A proline set within a helix marks the middle of this site on cytochrome c from Thiomicrorhabdus. Leucines, glutamines and charged side chains surround it, and a 92-residue minibinder was modelled against them. All structures and outcomes here were computed rather than measured, so any effect on binding is a prediction that may not hold.

The target sequence: MRHNTYIGFFLIYSLLTGLWVSNVQAEDKRTTIWLSETERNTVLEEMRQFLVASQAILQGTLDEDIDKVETAAREVGLKQLRGMSAELSAKLPQEFKAWGPQVHQEFEEIANEAATLGDANEILNRLAKLQTLCIQCHATYRLERD

The starting binder: SAEDDRAELEKVKALLESGNDEAAIKILKEIIKKAEADESELSKQAKQLLFIIKDFMEQDGFDPDDPEDIEILLMLLLFLIQIVESEIEDAQ

Computed backbone of the complex, before any changes:
Amino acid sequence: MRHNTYIGFFLIYSLLTGLWVSNVQAEDKRTTIWLSETERNTVLEEMRQFLVASQAILQGTLDEDIDKVETAAREVGLKQLRGMSAELSAKLPQEFKAWGPQVHQEFEEIANEAATLGDANEILNRLAKLQTLCIQCHATYRLERD
Amino acid sequence: SAEDDRAELEKVKALLESGNDEAAIKILKEIIKKAEADESELSKQAKQLLFIIKDFMEQDGFDPDDPEDIEILLMLLLFLIQIVESEIEDAQ
Repeated sequence: MRHNTYIGFFLIYSLLTGLWVSNVQAEDKRTTIWLSETERNTVLEEMRQFLVASQAILQGTLDEDIDKVETAAREVGLKQLRGMSAELSAKLPQEFKAWGPQVHQEFEEIANEAATLGDANEILNRLAKLQTLCIQCHATYRLERD
Repeated sequence: SAEDDRAELEKVKALLESGNDEAAIKILKEIIKKAEADESELSKQAKQLLFIIKDFMEQDGFDPDDPEDIEILLMLLLFLIQIVESEIEDAQ
């Protein structure tokens, strides 16, 4: 009779759920940036564009497709930097505002390397340096809808 | 002072907007030179952006007669001005 097997599963499941670590969570120390829905969507869309470009650069480097690397990086380089309204600028920390142009510049430098020497190690070193900026910002700030 | 720095950057912006690109770039190079010599009161973040401007202007492909390059320069300058303005407001 298999009733004891199912009872044993329920008791084990209950014990596992009863072993929860209650509220032992590190406090979220990220700075909240309060944005309108439209402002937040604009920033998040740009973050998705950076992620797509980063993956394409990595994949293009692995495939030895230097033209793909240049194209992907250039599409998020300095020519794609967009200005901020005075209203948006007032909501953003100074450090956040400096990171935007810096990210676009780092992508531009990857594109320039791809267009000149095309050294895979240099491209990957620059991509790694750029991802350090991504990590710093994402560890510091969170975007919330006001 | 930070207000003097903002005013000087606004002058550069006005020169670029009116098509006086050579004069604007000359003043930008002087601002960069002061920052490199530690003779500037610009903040770390403002200097960071200023040196992005320097690196852009020093690229082999930079052409002050190319309207796209001037547009990029204007955009970088606008970010720099916004940073300096925020710093002035925070100090008040």

The binder presented its third and fourth helices to the target. Its L49 and F79 lay against that proline, target P101, while F56 and I72 met target L78. Polar contacts ringed them, including a salt bridge from binder E68 to target K79. Each candidate was built on the best design so far, the parent sequence, and compared with it.

The first candidate, L76->T + E87->F, ranked far lower than the starting binder. In the fourth helix, L76 had just grazed target L78, L81 and P101, and E87 had rested on target Q94. The variant could not be placed reliably on the target. A smaller, more polar residue may suit that hydrophobic patch poorly, but either swap could have been responsible.

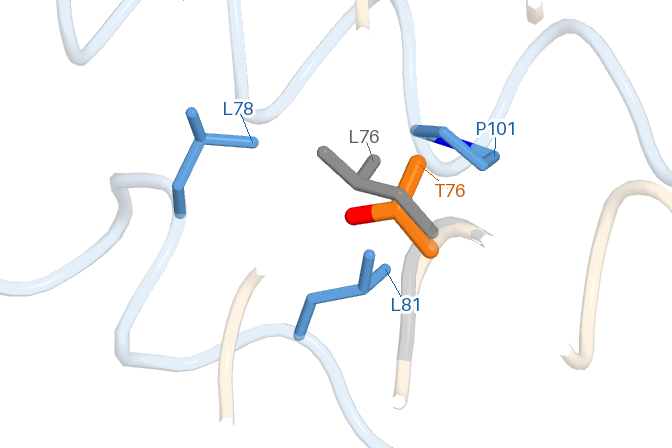
L76->T laid onto the parent's pose, with the old side chain in gray, the new one in orange, and target L78, L81 and P101 in blue. Throughout, dashed lines are the polar contacts of just the one model drawn; a bond that most other predictions lack is treated as absent in the text.

Q48->M, in the third helix, was predicted to be tolerated, with no real change in rank. The glutamine's hydrogen bond to target Q102 gave way to a faint methionine contact. Elsewhere, hydrogen bonds formed to target Q94 and Q105 while the E68 salt bridge disappeared, so gains and losses may have cancelled. The parent sequence stayed.

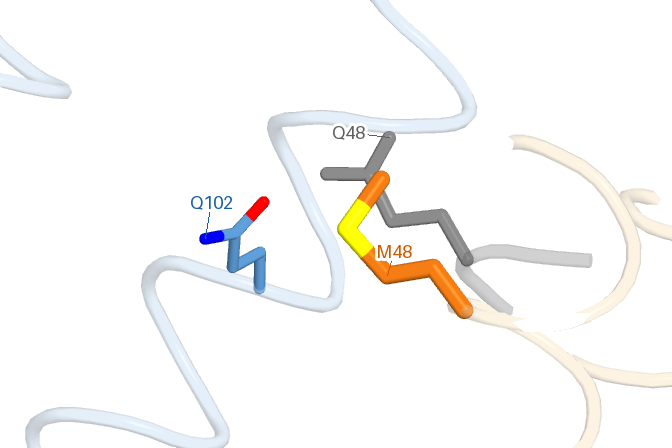
Q48->M beside target Q102.

E68->Y was computed to be strongly unfavorable. The glutamate, in the fourth helix, had leaned on target K79 and paired with its charge, and the tyrosine variant had no dependable pose. Since the previous candidate lost that salt bridge harmlessly, the bulky ring or the missing negative charge may have mattered more than the particular pairing.

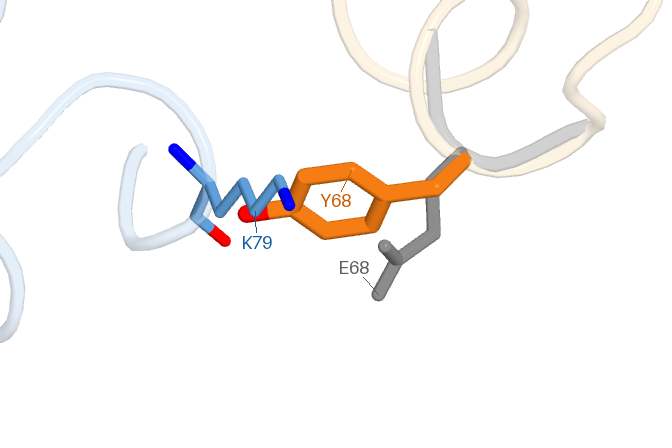
E68->Y on the parent's pose, near target K79.

With I52->R + D90->L, the design ranked much lower. I52 had packed from the third helix against target Q102 and Q105, and D90, near the end of the fourth, had hydrogen-bonded to target Q94. No convincing complex emerged. One swap put a long, charged side chain at a packing position and the other removed a polar partner, and their effects could not be separated.

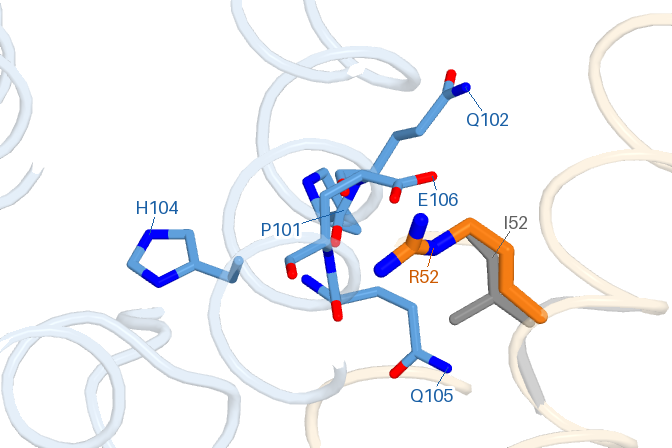
I52->R on the parent's pose, among target P101, Q102, H104, Q105 and E106.

Q59->L was predicted to be advantageous. In the loop between the two contacting helices, the glutamine had only brushed target Q105 and N112. The pose shifted, and the leucine settled against target L78, K79 and E108. Long charged side chains have nonpolar stems, so these probably joined L78 in offering a hydrophobic resting place. Binder D55 gained a hydrogen bond to target Q105, and D69 replaced E68 as the salt-bridge partner of target K79. This became the parent sequence.

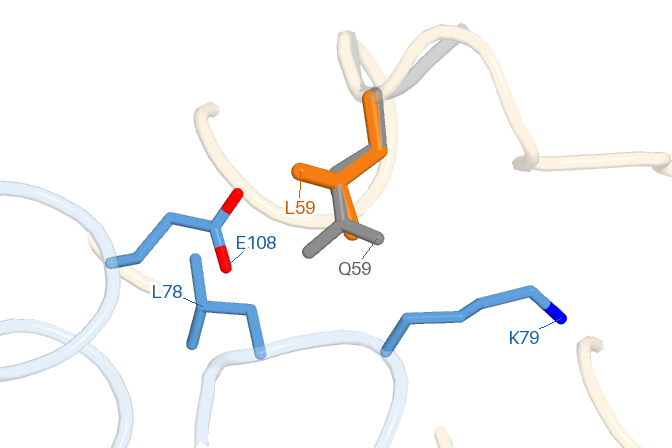
Q59->L with target L78, K79 and E108, the old binder laid onto the new pose.

The pair L76->A + Q82->H came out strongly unfavorable in the calculation. L76 had by now been packing against target L81 and P101, and binder Q82, further along the fourth helix, had hydrogen-bonded to target K97. The variant's placement was uncertain. Alanine would leave a gap at the hydrophobic patch, although histidine may have contributed too.

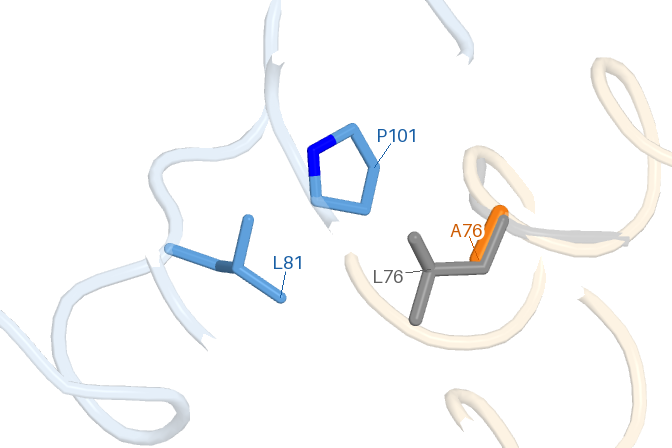
L76->A on the parent's pose, facing target L81 and P101.

For Q48->H, the ranking was essentially unchanged, and the parent was kept. Histidine rested against target Q102 where glutamine had made a hydrogen bond. Together with the methionine result, this suggested that the bond was dispensable.

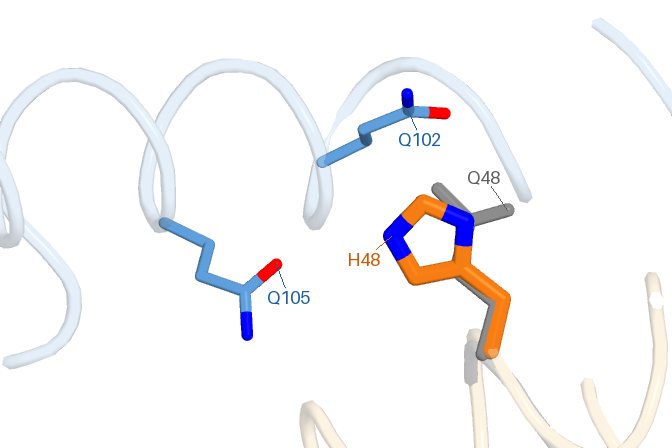
Q48->H next to target Q102 and Q105.

F56->M + L59->P was predicted to be severely damaging. Methionine, in the third helix, preserved the phenylalanine's contact with target L78. Proline, however, made no lasting contact where leucine had reached target L78, K79 and E108, and binder D55 lost its bond to target Q105. Proline's short reach and constrained backbone offered a plausible explanation, though neither swap was tried alone.

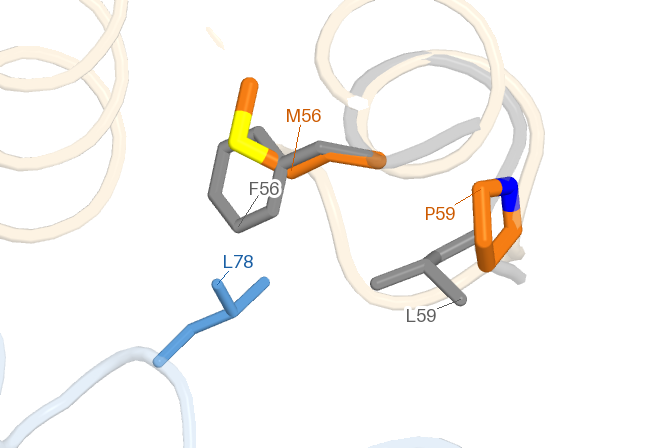
F56->M + L59->P near target L78, with the old binder laid onto the new pose.

L76->F ranked far below the parent sequence. Leucine had fitted against target L81 and P101, whereas phenylalanine left the binder without a trustworthy pose. This single swap showed that hydrophobicity was not enough here. The position probably depended on leucine's size and shape, whether for meeting the target or for the binder's own packing.

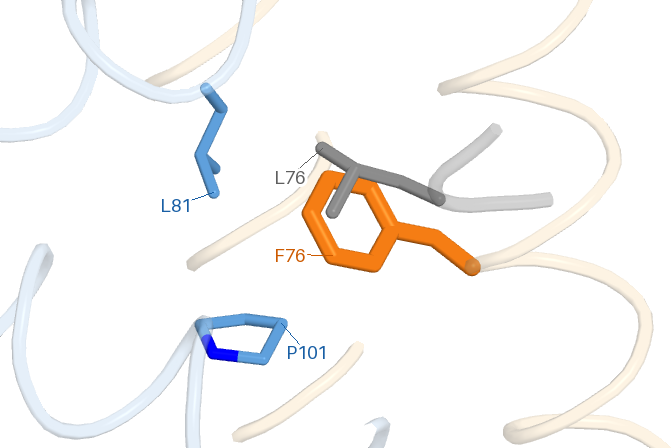
L76->F beside target L81 and P101.

One helical turn away, F79->V was predicted to be tolerated, about level with the parent. The binder's phenylalanine had spanned target M84, K97 and P101, and valine kept only K97. Binder M75 also lost touch with target G83. The contacts did not explain why so much packing could go at no apparent cost. The swap was not carried forward.

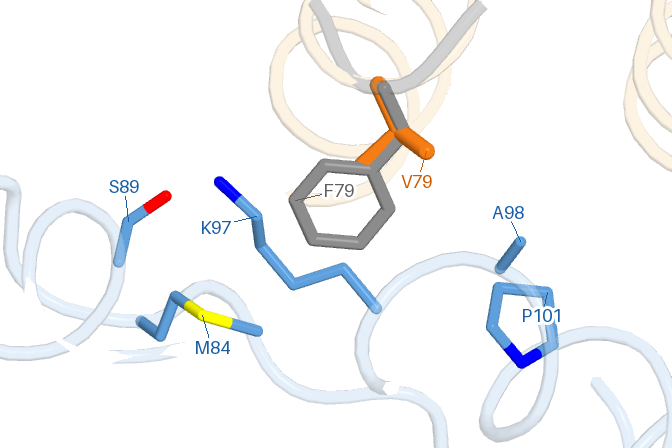
F79->V with target M84, S89, K97, A98 and P101.

The calculation found D66->Y + L76->R highly unfavorable. D66, in the loop, had made only glancing contact with target K79, while L76 had packed against target L81 and P101. No reliable pose remained. Burying arginine's charge there would be costly, an inference consistent with the other results at position 76, but the tyrosine's share was unknown.

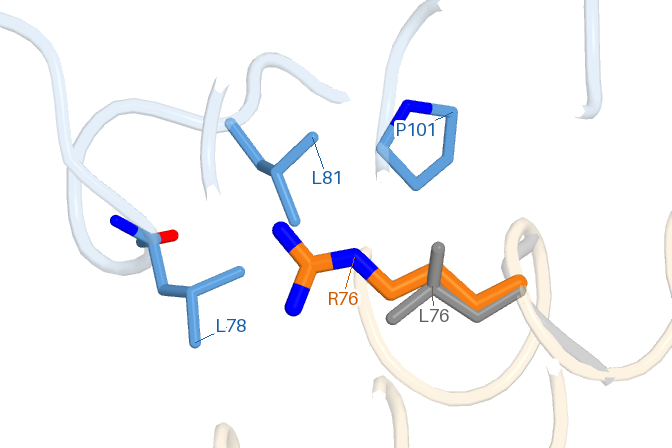
L76->R on the parent's pose, by target L78, L81 and P101.

G61->K + M75->R also ranked far lower. The loop glycine had hardly met target K79; lysine formed a salt bridge with target E108 but came close to the like charge of target R74. In the fourth helix, methionine's packing against target R82, G83 and M84 was replaced by arginine hydrogen bonds to the backbone of target K79 and L81. The pose moved, and binder L59 lost contact with target K79 and E108. Adding positive charge beside an already basic patch may have outweighed the new bonds.

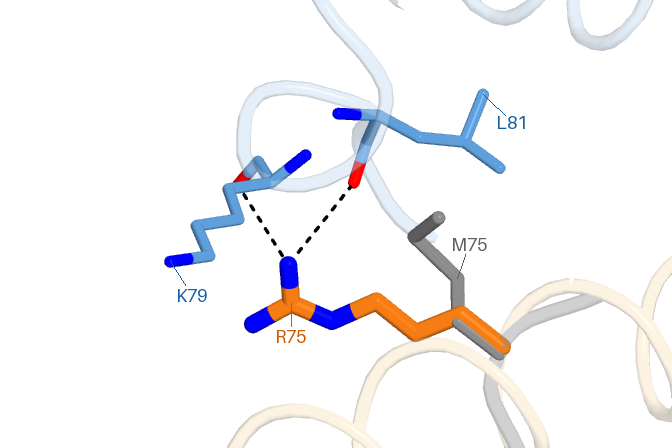
M75->R with target K79 and L81, the old binder laid onto the new pose.

F79->E was predicted to be damaging. Glutamate kept the contact with target K97 and added a salt bridge to it, but gave up target M84 and P101. Valine had lost those two harmlessly, so the likelier cause was a charge in partly nonpolar surroundings. The pose also shifted, pulling binder F56 off target L78 and breaking the bridge from binder D69 to target K79.

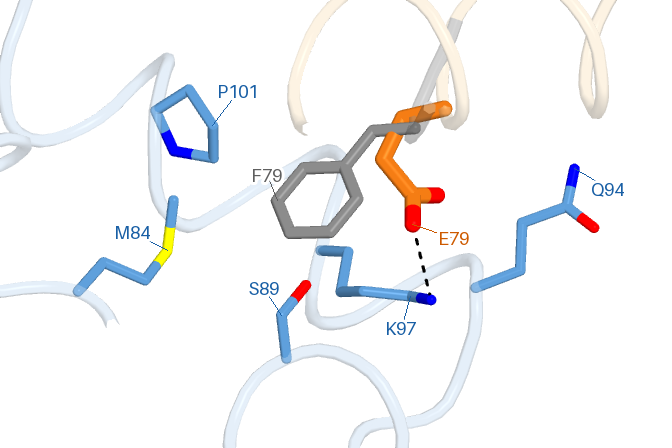
F79->E amid target M84, S89, Q94, K97 and P101.

L49->I + L59->E ranked lower than the parent. In the third helix, isoleucine retained the contact with target P101 and added A98. In the loop, glutamate lost leucine's packing and sat near the like charge of target E108. Binder D55 and D69 also lost their bonds to target Q105 and K79. Repulsion and lost packing at 59 seemed the likelier cause, though the pair left this unproven.

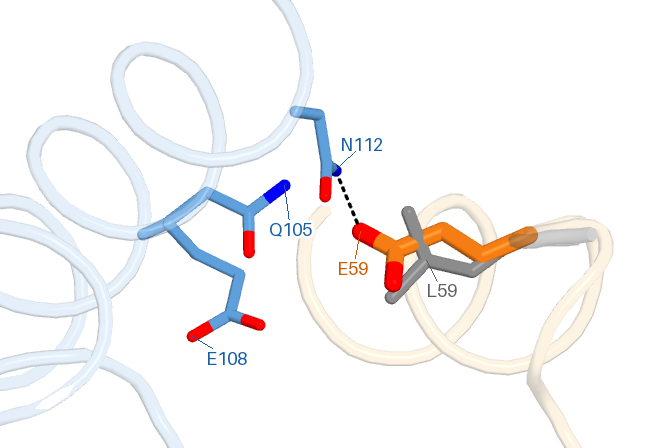
L59->E near target Q105, E108 and N112, with the old binder laid onto the new pose.

I72->V was computed to be favorable. Isoleucine at this fourth-helix position had packed against target L81, and valine reached both L81 and R82. Valine is shorter by one carbon but similarly branched and nonpolar, so it may have let the helix sit more snugly against the target. The parent sequence now carried Q59->L + I72->V.

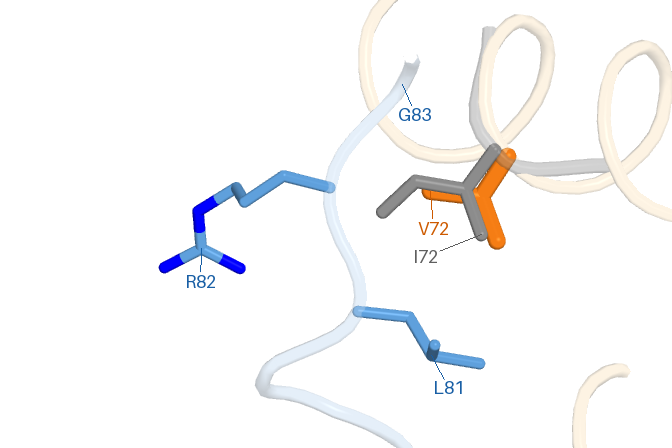
I72->V against target L81, R82 and G83.

L59->I + Q82->H was predicted to be damaging. Isoleucine held on to target L78 and K79 but no longer reached E108. Histidine packed against target Q94 and K97, without glutamine's hydrogen bond to K97. Meanwhile, binder D69 switched its salt bridge from target K79 to R82. Either the altered branching at 59 or the lost bond at 82 could have accounted for the drop.

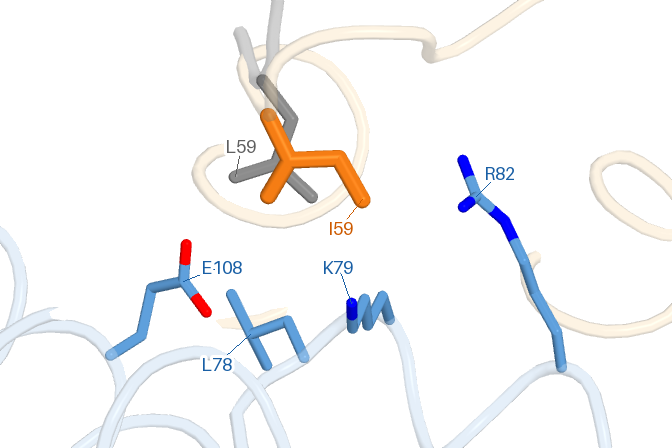
L59->I with target L78, K79, R82 and E108.

L49->Q + D55->E, both in the third helix, ranked much lower. L49 had covered target P101, and D55 had hydrogen-bonded to target Q105 while lying near the negative charge of target E109. The variant had no credible pose. A polar amide would cover the proline ring poorly, and a longer acid might aggravate the repulsion, but neither idea was tested separately.

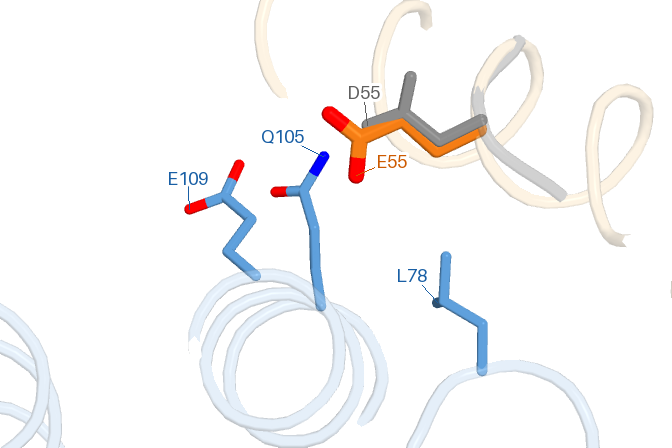
D55->E on the parent's pose, near target L78, Q105 and E109.

For F79->S + I83->F, the computed effect was strongly unfavorable. Serine scarcely reached target K97, where phenylalanine had packed against target M84, K97 and P101. One turn along, the new phenylalanine only skimmed target Q94, on which isoleucine had rested. Binder M75 also lost target R82 and G83. Serine may have been too small and polar, or the ring at 83 a poor fit.

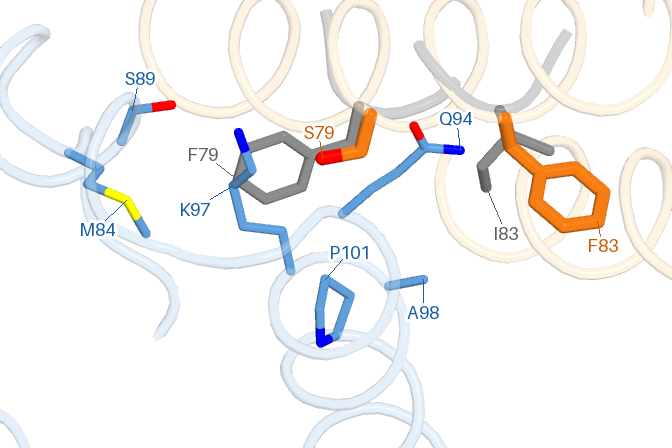
F79->S + I83->F with target M84, S89, Q94, K97, A98 and P101.

G61->D + Q82->E ranked higher. Where the loop glycine had barely reached target K79, aspartate packed against it and formed salt bridges with both K79 and target R82. In the fourth helix, glutamate turned the hydrogen bond with target K97 into a salt bridge and rested on target Q94. Binder D60 also took over from D69 in pairing with target K79. Both swaps placed acids beside basic residues, which probably explained the gain, though neither could be credited alone. Both were kept.

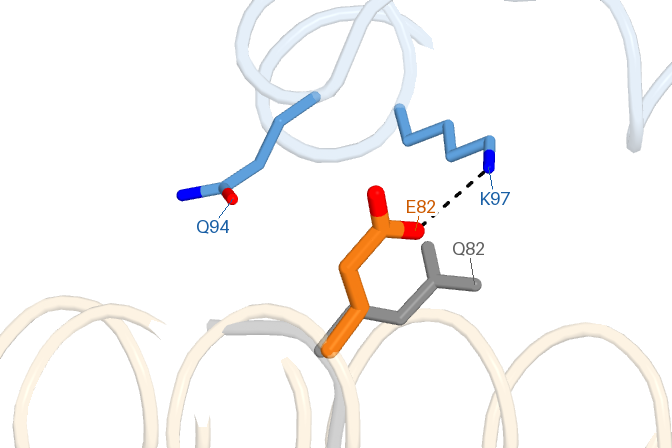
Q82->E beside target Q94 and K97.

That candidate was the best of the run, combining Q59->L + G61->D + I72->V + Q82->E. It ranked far higher than the starting binder, and its interface was predicted with confidence.

The final binder: SAEDDRAELEKVKALLESGNDEAAIKILKEIIKKAEADESELSKQAKQLLFIIKDFMELDDFDPDDPEDIEVLLMLLLFLIEIVESEIEDAQ

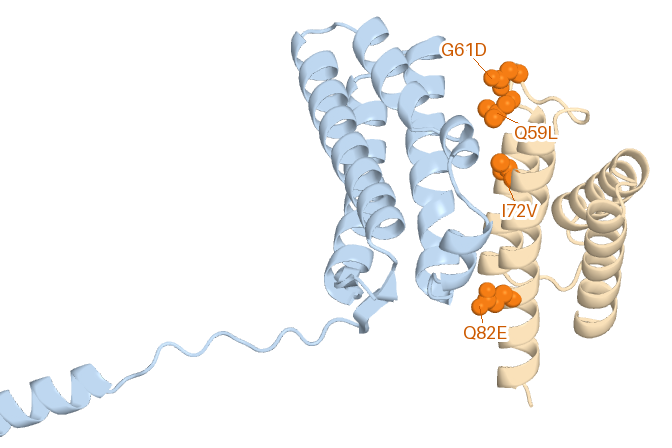
The whole final complex, with the target in pale blue, the binder in pale orange and the side chains that differ from the start as orange spheres.

For this target, the predictions favored a closely fitted hydrophobic center over target L78, L81 and P101. Binder L76 looked the most demanding position, since every candidate that replaced it lost a reliable pose. Leucine at 59 and valine at 72 each improved the predicted fit, with L49, I52, F56 and M75 supplying further packing. Binder position 79 accepted either phenylalanine or valine, and position 48 accommodated glutamine, methionine or histidine.

Around that center, the predictions favored acids facing the target's basic residues: binder D60, D61, E68 and D69 toward target K79 and R82, and binder E82 toward target K97. They argued against an aromatic ring at binder position 68 or 76 and an acid at 79. Less certainly, because the swaps came in pairs, they also disfavored positive charge at 61 and 75, proline or glutamate at 59, and polar or charged replacements at 49 and 52. A new salt bridge did not guarantee a better prediction, and the favored ones came with the hydrophobic center still in place.